The starting design is a 63-residue minibinder that lays two helices against a SWIM-type domain-containing protein from Thermoprotei.

Target sequence: MSVEETMNYVLKIPWHDIERNLISRVQLKKIIKLRIILDKREINYPIYFYVGEKRDHVMIPYVFCSCKNFTIRVMSKKKKPSCKHLIMLRLALDKSMYREIYIDDLTLLKKIINEIIRIGLSPTLRKLLYISRNRRYERGRTDGA

Starting binder sequence: QKETKKERLEEFKPQLKYLKEAKKLFAKDEELSDVFEELVDFLIDVFEDVIEEMEKDEDDEDE

Modelled complex:
Amino acid sequence: MSVEETMNYVLKIPWHDIERNLISRVQLKKIIKLRIILDKREINYPIYFYVGEKRDHVMIPYVFCSCKNFTIRVMSKKKKPSCKHLIMLRLALDKSMYREIYIDDLTLLKKIINEIIRIGLSPTLRKLLYISRNRRYERGRTDGA
Amino acid sequence: QKETKKERLEEFKPQLKYLKEAKKLFAKDEELSDVFEELVDFLIDVFEDVIEEMEKDEDDEDE
Repeated sequence: MSVEETMNYVLKIPWHDIERNLISRVQLKKIIKLRIILDKREINYPIYFYVGEKRDHVMIPYVFCSCKNFTIRVMSKKKKPSCKHLIMLRLALDKSMYREIYIDDLTLLKKIINEIIRIGLSPTLRKLLYISRNRRYERGRTDGA
Repeated sequence: QKETKKERLEEFKPQLKYLKEAKKLFAKDEELSDVFEELVDFLIDVFEDVIEEMEKDEDDEDE
């Protein structure tokens, strides 16, 4: 019931309502797609992260965010159909404007989730973001940017 | 600003319940459910493990 309400809301929110939030390209850089490649084959889990100042959140598009606002106002009190992070994620997906990192070991994903739950942010995730940026420099000019 | 271990448990237990409800929904919808359900199953397992570990730590502190 509440899961269905959130999915329907995020799927159906009109573009002009999203544009009124004035979500910038800089803010969308906080949205991270985690790619998982095991045994040379990608597992297409729809798992994303929001990297905030003090907190990181795990997200499933349209469905779930681990932030406090989603837990209190959407899940528990049912006062809102979604948090802002799921709306930002829909925009990031629609525009293909998010950063990507990849892992080859699901234990790293478990560690990231454990850190988010225990301490509110994931040093492991943030280290992977740093490594991903350095790998782009090592590959040279492929993305240009 | 700083949250206790007990406060984090109270935040994430409702999230585990929500993920279980999402799993039930995805089990009924065959079009997009396979990958979403697999991810939700994975997250449920991780949430259960972490919550159990955190509850065990609290028991040790009470002694």

Binder helix 1 runs past target V3, V63, F64, T71 and M75. Helix 2 covers target Y45, P46, I60 and the helical stretch from L106 to R118. All structures here are predicted, and every binding outcome is computed from their interfaces rather than measured. Swaps are always in the binder, and each variant is compared with the working design, the best so far.

## Variant 1

The swaps are E to K at position 3, R to K at 8 and Y to F at 18. Binder E3 forms salt bridges with target R55 and K68, R8 touches target R118, and Y18 lies among target V3, V63, F64, F70 and M75.

The variant underperforms in silico. F18 keeps the packing but lacks tyrosine's hydrogen bond to the V63 backbone, and K8 behaves like arginine. K3 loses the salt bridges, and its positive charge probably suits that basic patch poorly.

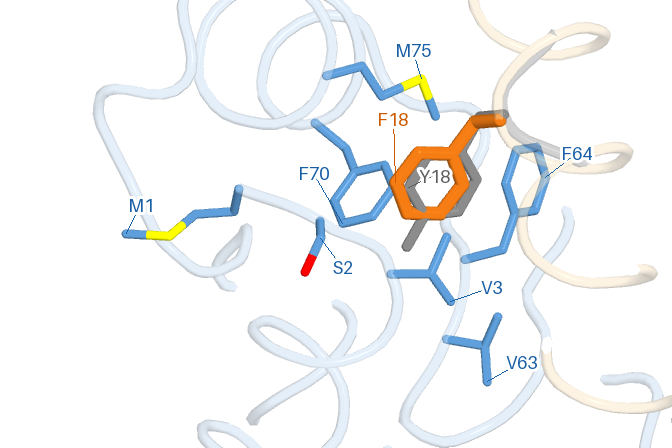
Y to F at position 18 near target V63 and F64, with the old side chain gray, the new one orange and target residues blue. The close-ups each come from a single predicted structure, whose polar contacts are dashed; the description keeps to bonds found in a majority of the models.

## Variant 2

Helix 1 takes Y to N at position 18, L to R at 19 and A to Y at 22. The original residues meet the hydrophobic patch around target V3 and F64.

The predicted loss is large. The binder cannot be placed reliably, so its new contacts are unknown. Adding polarity, charge and bulk together may disrupt the fit against this patch.

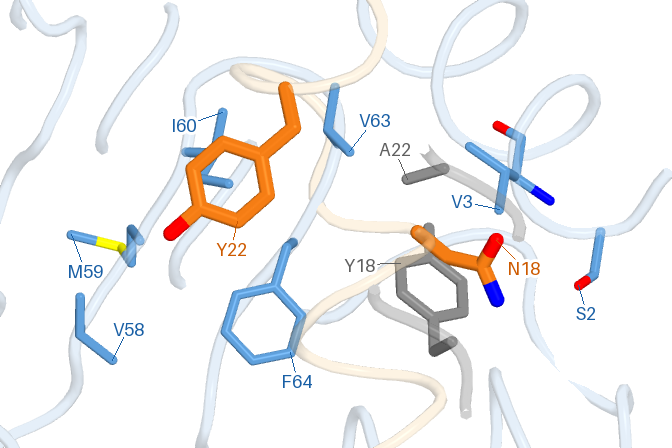
Y to N at 18 and A to Y at 22, overlaid on the earlier pose near target V3, V63 and F64.

## Variant 3

This variant combines E to M at position 11, Y to Q at 18 and F to I at 42. E11 pairs with target R55, Y18 hydrogen-bonds to target V63, and F42 rests on target L106, L109 and K110.

It is predicted to bind more weakly. M11 trades the salt bridge for contact with T71, and Q18 keeps the hydrogen bond but packs less widely. I42 shifts from L106 toward Y45, so reduced aromatic packing may contribute.

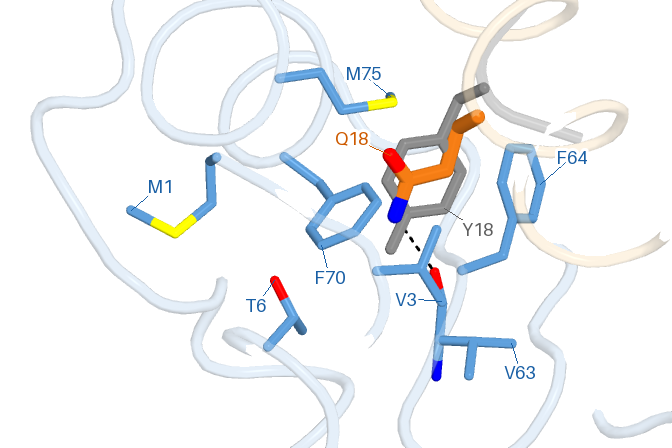
Y to Q at 18, near target V3, V63 and F70.

## Variant 4

The swaps are A to V at position 22, F to W at 47 and E to Q at 53. These sites contact target V3, I113 and I117, and R118, respectively.

The set is predicted to diminish binding. V22 stays on V3 and W47 also reaches F64, but neutral Q53 cannot form the salt bridge with R118. Binder E11 also loses its link to target R55, so weaker charge pairing is a possible cause.

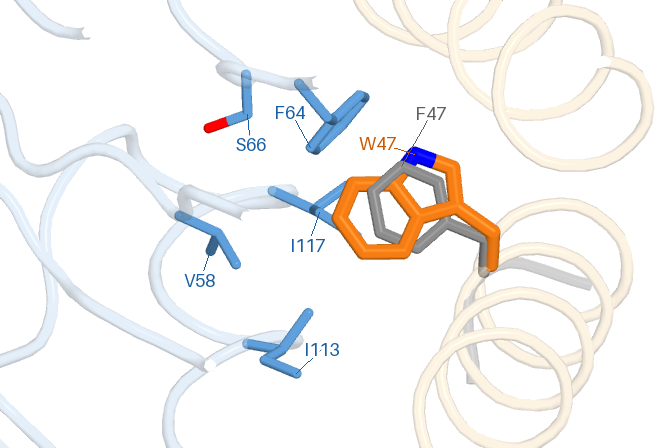
F to W at 47, near target F64, I113 and I117.

## Variant 5

Here the swaps are K to R at position 5, E to Q at 38 and E to D at 53. K5 sits near the similarly charged target R118, E53 pairs with that arginine, and E38 lies on target Y45.

Predicted binding is essentially unchanged. R5 and Q38 keep the same neighbors. The shorter D53 only grazes R118, which suggests that this salt bridge is dispensable.

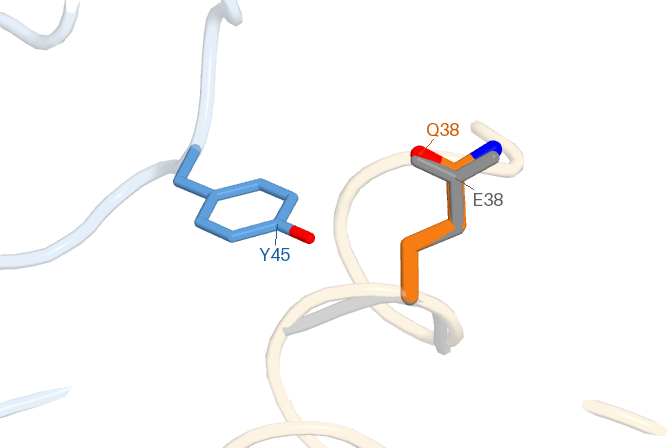
E to Q at 38, beside target Y45.

## Variant 6

This variant carries E to M at position 11, P to I at 14 and E to N at 38. E11 touches target R55 and K68, P14 target T71, and E38 target Y45.

It outperforms the start in silico and becomes the working design, with all three swaps retained. M11 lies against K68, T71 and I72, I14 extends to M75 and S76, and N38 stays on Y45. Broader nonpolar contact may help, as may removing proline from a helix, though no swap is tested alone.

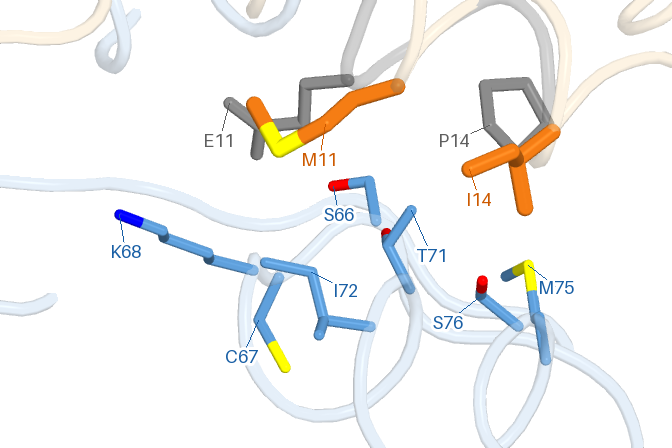
E to M at 11 and P to I at 14, near target T71, I72 and M75.

## Variant 7

The swaps are Y to R at position 18, F to T at 36 and F to Y at 47. Y18 lies by target V63, F36 covers target P46, I60 and V63, and F47 now touches target F64 and I117.

A predicted loss follows. R18 hydrogen-bonds to T6 and the backbones of M1 and V63, while Y47 keeps the same partners. The small, polar T36 makes no lasting contact, plausibly leaving a hydrophobic surface uncovered.

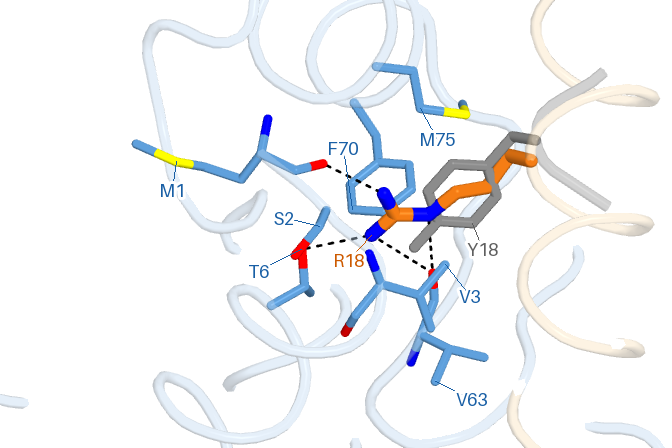
Y to R at 18, near target M1, T6 and V63.

## Variant 8

Y to R at position 18 and F to Y at 47 recur, now with A to I at 22. The original Y18 and A22 both touch target V3, and F47 meets target F64 and I117.

The variant roughly matches the working design in silico. R18 makes the same hydrogen bonds, I22 adds V63 and F64, and Y47 leaves F64. The contrast with variant 7 could reflect keeping F36, adding I22, or both.

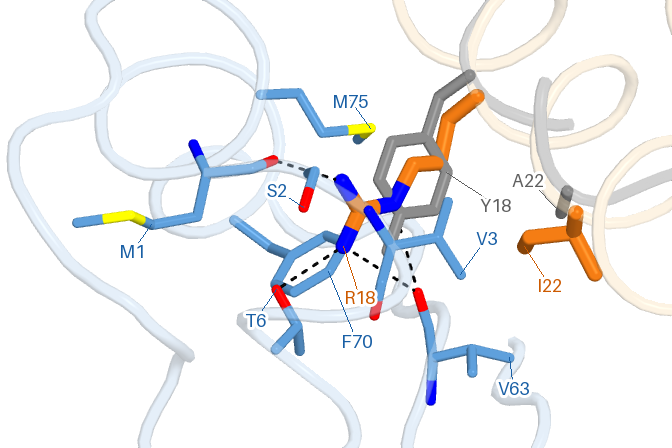
Y to R at 18 and A to I at 22, near target V3 and V63.

## Variant 9

The swaps are E to Q at position 3, Q to R at 15 and F to W at 47. E3 pairs with target R55 and K68, Q15 hydrogen-bonds to target T71 and the S66 backbone, and F47 touches target F64 and I117.

Predicted binding holds steady. Q3 gives up the salt bridges, R15 reproduces glutamine's contacts, and W47 adds V58 and S66. The changes may offset one another, or each may matter little.

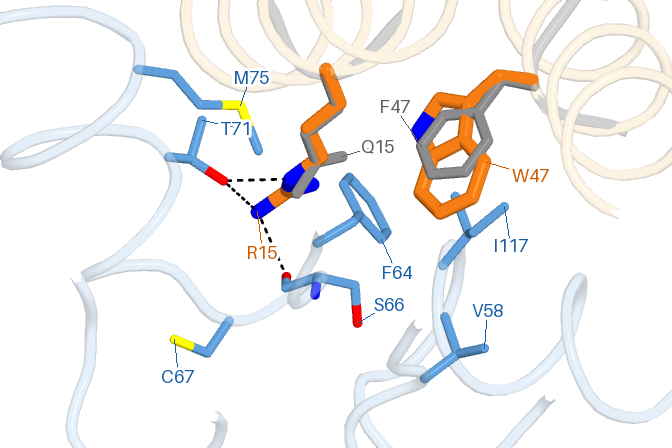
Q to R at 15 and F to W at 47, near target F64, S66 and T71.

## Variant 10

This variant has F to I at position 12, Y to E at 18 and F to Y at 36. F12 touches target I117, while Y18 and F36 both meet target V63.

There is no clear predicted gain or loss. I12 stays on I117, and Y36 keeps an aromatic ring on P46 and I60. E18 loses V63 and F70, and the contacts do not explain why this is tolerated.

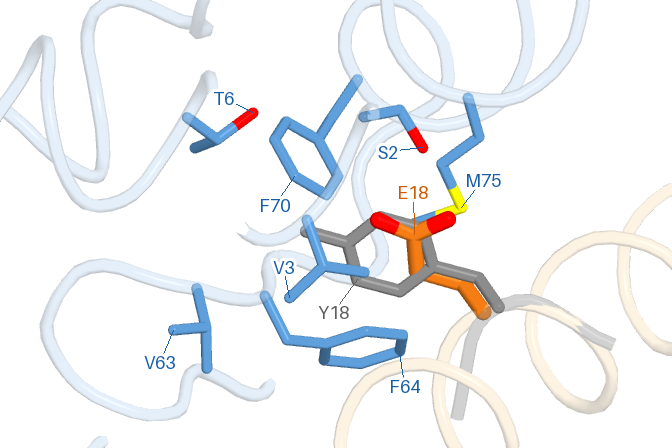
Y to E at 18, near target V3, F64 and M75.

## Variant 11

The swaps are Y to K at position 18, E to Q at 21 and L to N at 32. Y18 spans the patch from target V3 to M75, whereas E21 and L32 only brush target V3 and M7, respectively.

The variant is predicted to bind far more weakly. K18 hydrogen-bonds to the M1 backbone but loses V63, F64 and F70. Q21 changes little and N32 has no stable partner. Lost packing may contribute, or asparagine may destabilize helix 2.

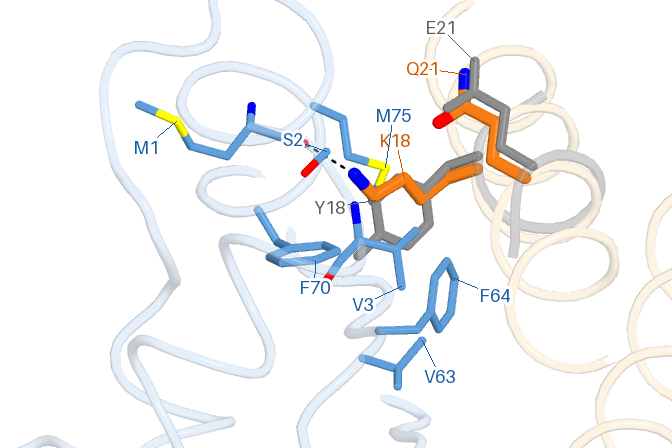
Y to K at 18 and E to Q at 21, near target M1, V3 and M75.

## Variant 12

Helix 2 takes V to Q at position 46, D to S at 49 and V to S at 50. V46 touches target K110 and I113, D49 now pairs with K110, and V50 meets target I117 and R118.

The computed outcome is about level. Q46 keeps the packing, S49 loses the salt bridge, and S50 hydrogen-bonds to N114. This stretch appears to accept polar side chains.

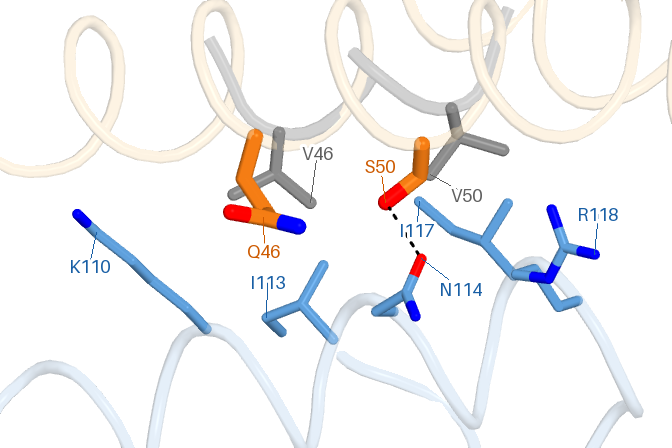
V to Q at 46 and V to S at 50, near target K110, I113 and N114.

## Variant 13

The swaps are Q to G at position 1, A to I at 22 and F to Y at 47. Q1 skims target R55, A22 touches target V3, and F47 meets target F64 and I117.

Predicted binding stays much the same. G1 is unengaged, Y47 leaves F64, and I22 adds V63 and F64. Binder Y18 loses its hold on V63, so the larger I22 may simply redistribute contact.

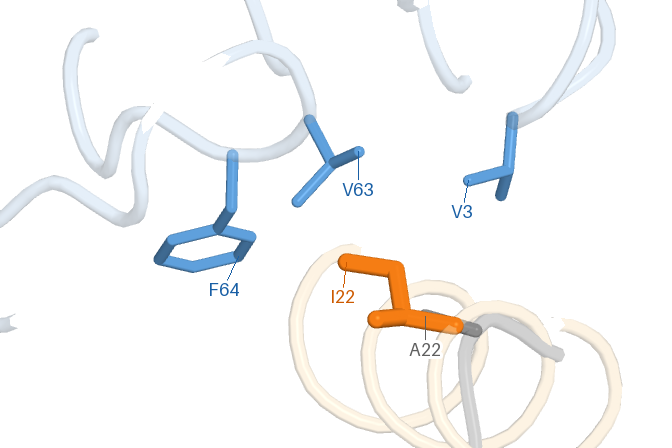
A to I at 22, near target V3, V63 and F64.

## Variant 14

This variant combines R to L at position 8, Q to R at 15 and L to A at 39. R8 hydrogen-bonds to the backbone of target R118, Q15 engages target S66 and T71, and L39 rests on target Y45, P46, I47 and I60.

The set is predicted to boost binding, and all three swaps enter the working design. L8 makes only glancing contact, R15 preserves the hydrogen bonds, and A39 leaves Y45. Binder F36 now reaches target M7, and binder L43 reaches target F64. Alanine may let helix 2 settle differently, and losing R8 may ease repulsion near R118, but neither effect is isolated.

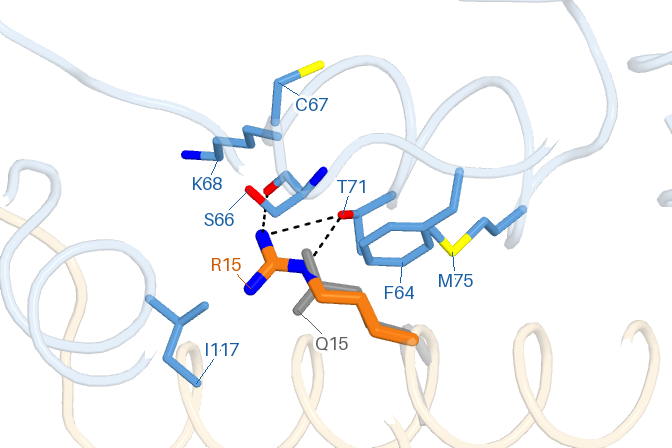
Q to R at 15, near target F64, S66 and T71.

## Variant 15

The swaps are Y to R at position 18, F to Y at 47 and D to E at 57. Y18 and F47 both touch target F64, while D57 now has no regular partner.

The variant underperforms the new working design in silico. R18 makes its earlier hydrogen bonds but leaves F64, Y47 keeps the same partners, and E57 pairs with R118. The new polar contacts may not make up for lost packing.

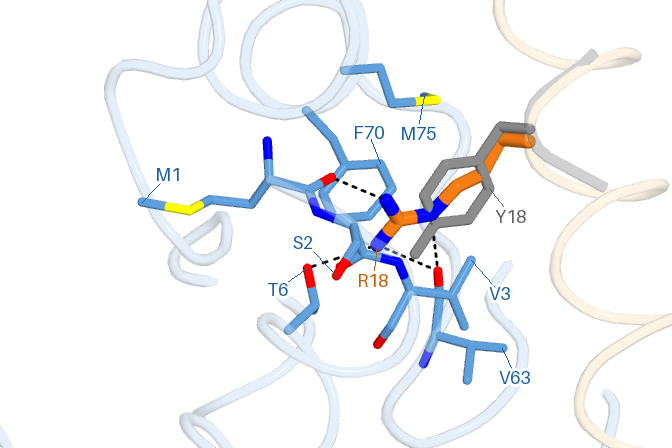
Y to R at 18, near target M1, T6 and V63.

## Variant 16

Here the swaps are E to I at position 3, L to Y at 19 and E to K at 53. E3 pairs with target R55 and K68, L19 touches target F64, and E53 pairs with target R118.

Binding is predicted to diminish sharply. I3 and K53 lose the salt bridges, and Y19 stays on F64 while binder F47 leaves it. Other variants tolerate losing these bridges, so crowding by Y19 or repulsion between K53 and R118 may matter more.

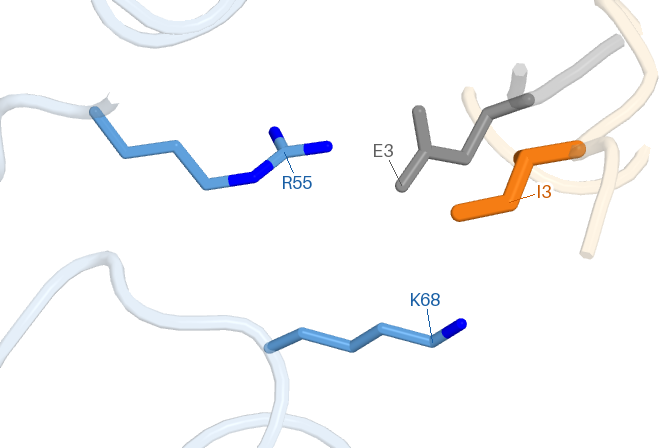
E to I at 3, near target R55 and K68.

## Variant 17

The swaps are E to Y at position 3, F to M at 36 and F to Q at 42. E3 pairs with target R55 and K68, F36 covers target M7, I60 and V63, and F42 spans target Y45 and the helix from L106 to I113.

The result is a predicted loss. Y3 merely rests on K68, M36 makes faint contact, and Q42 gains I47 but loses L106, K110 and I113. Removing both rings probably weakens the packing of helix 2.

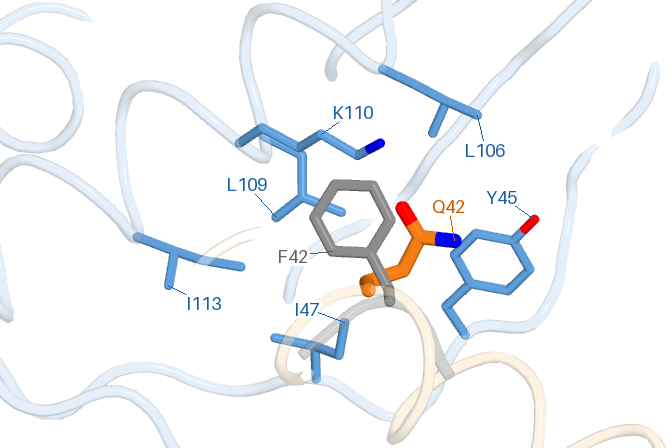
F to Q at 42, near target Y45, I47 and L109.

## Variant 18

This variant has L to F at position 32, A to L at 39 and F to M at 42. L32 brushes target M7, A39 touches target P46, I47 and I60, and F42 bridges target Y45 and L106.

It is predicted to bind more weakly. F32 finds no partner, L39 regains Y45, and M42 loses Y45 and L106. The contacts of binder F36 and L43 gained in variant 14 disappear, consistent with a benefit from alanine at 39, although the other swaps could also be responsible.

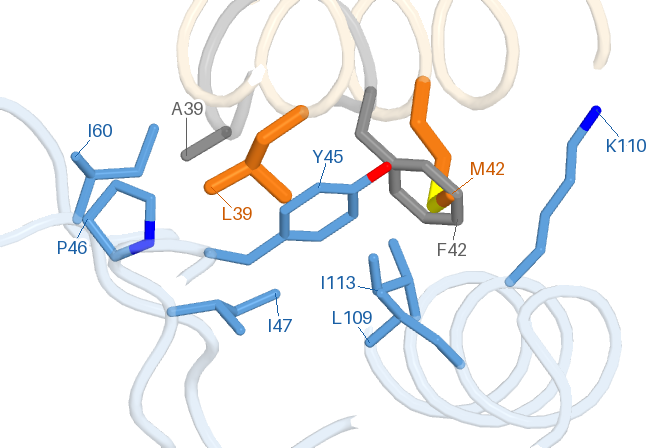
F to M at 42 and A to L at 39, near target Y45, I60 and L109.

## The resulting design

Variant 14 is the best overall. It outperforms the start in silico, with a confidently predicted interface, and carries the new residues L8, M11, I14, R15, N38 and A39.

Final binder sequence: QKETKKELLEMFKIRLKYLKEAKKLFAKDEELSDVFENAVDFLIDVFEDVIEEMEKDEDDEDE

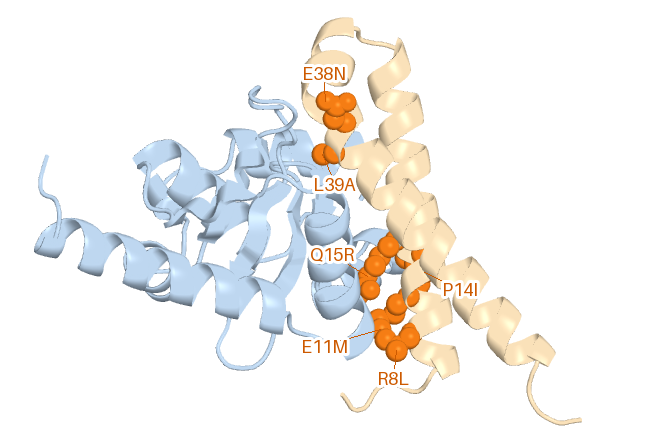
The final complex, with the target pale blue, the binder pale orange and side chains that differ from the start as orange spheres.

Because swaps always come in groups, preferences at single positions are inferences. On binder helix 1, the predictions favor nonpolar side chains at 11 and 14 against target T71, and arginine or glutamine at 15 to hydrogen-bond with target S66 and T71. Tyrosine at 18 covers the patch around target V63 and F64 well, although arginine and glutamate are tolerated in some combinations. Leucine is the safer choice at 19, since both replacements accompany large predicted losses.

On helix 2, the predictions favor an aromatic ring at 36 over target I60, a small residue at 39, and phenylalanine at 42 reaching target L106. Binder L43 and F47 complete the hydrophobic face, with no clear predicted gain from larger rings at 47. Positions 46, 49 and 50 accept polar residues, and individual salt bridges appear dispensable. The predictions argue against removing the rings at 36 and 42, replacing L32, or placing lysine at 18, at 3 beside target R55 and K68, or at 53 beside target R118.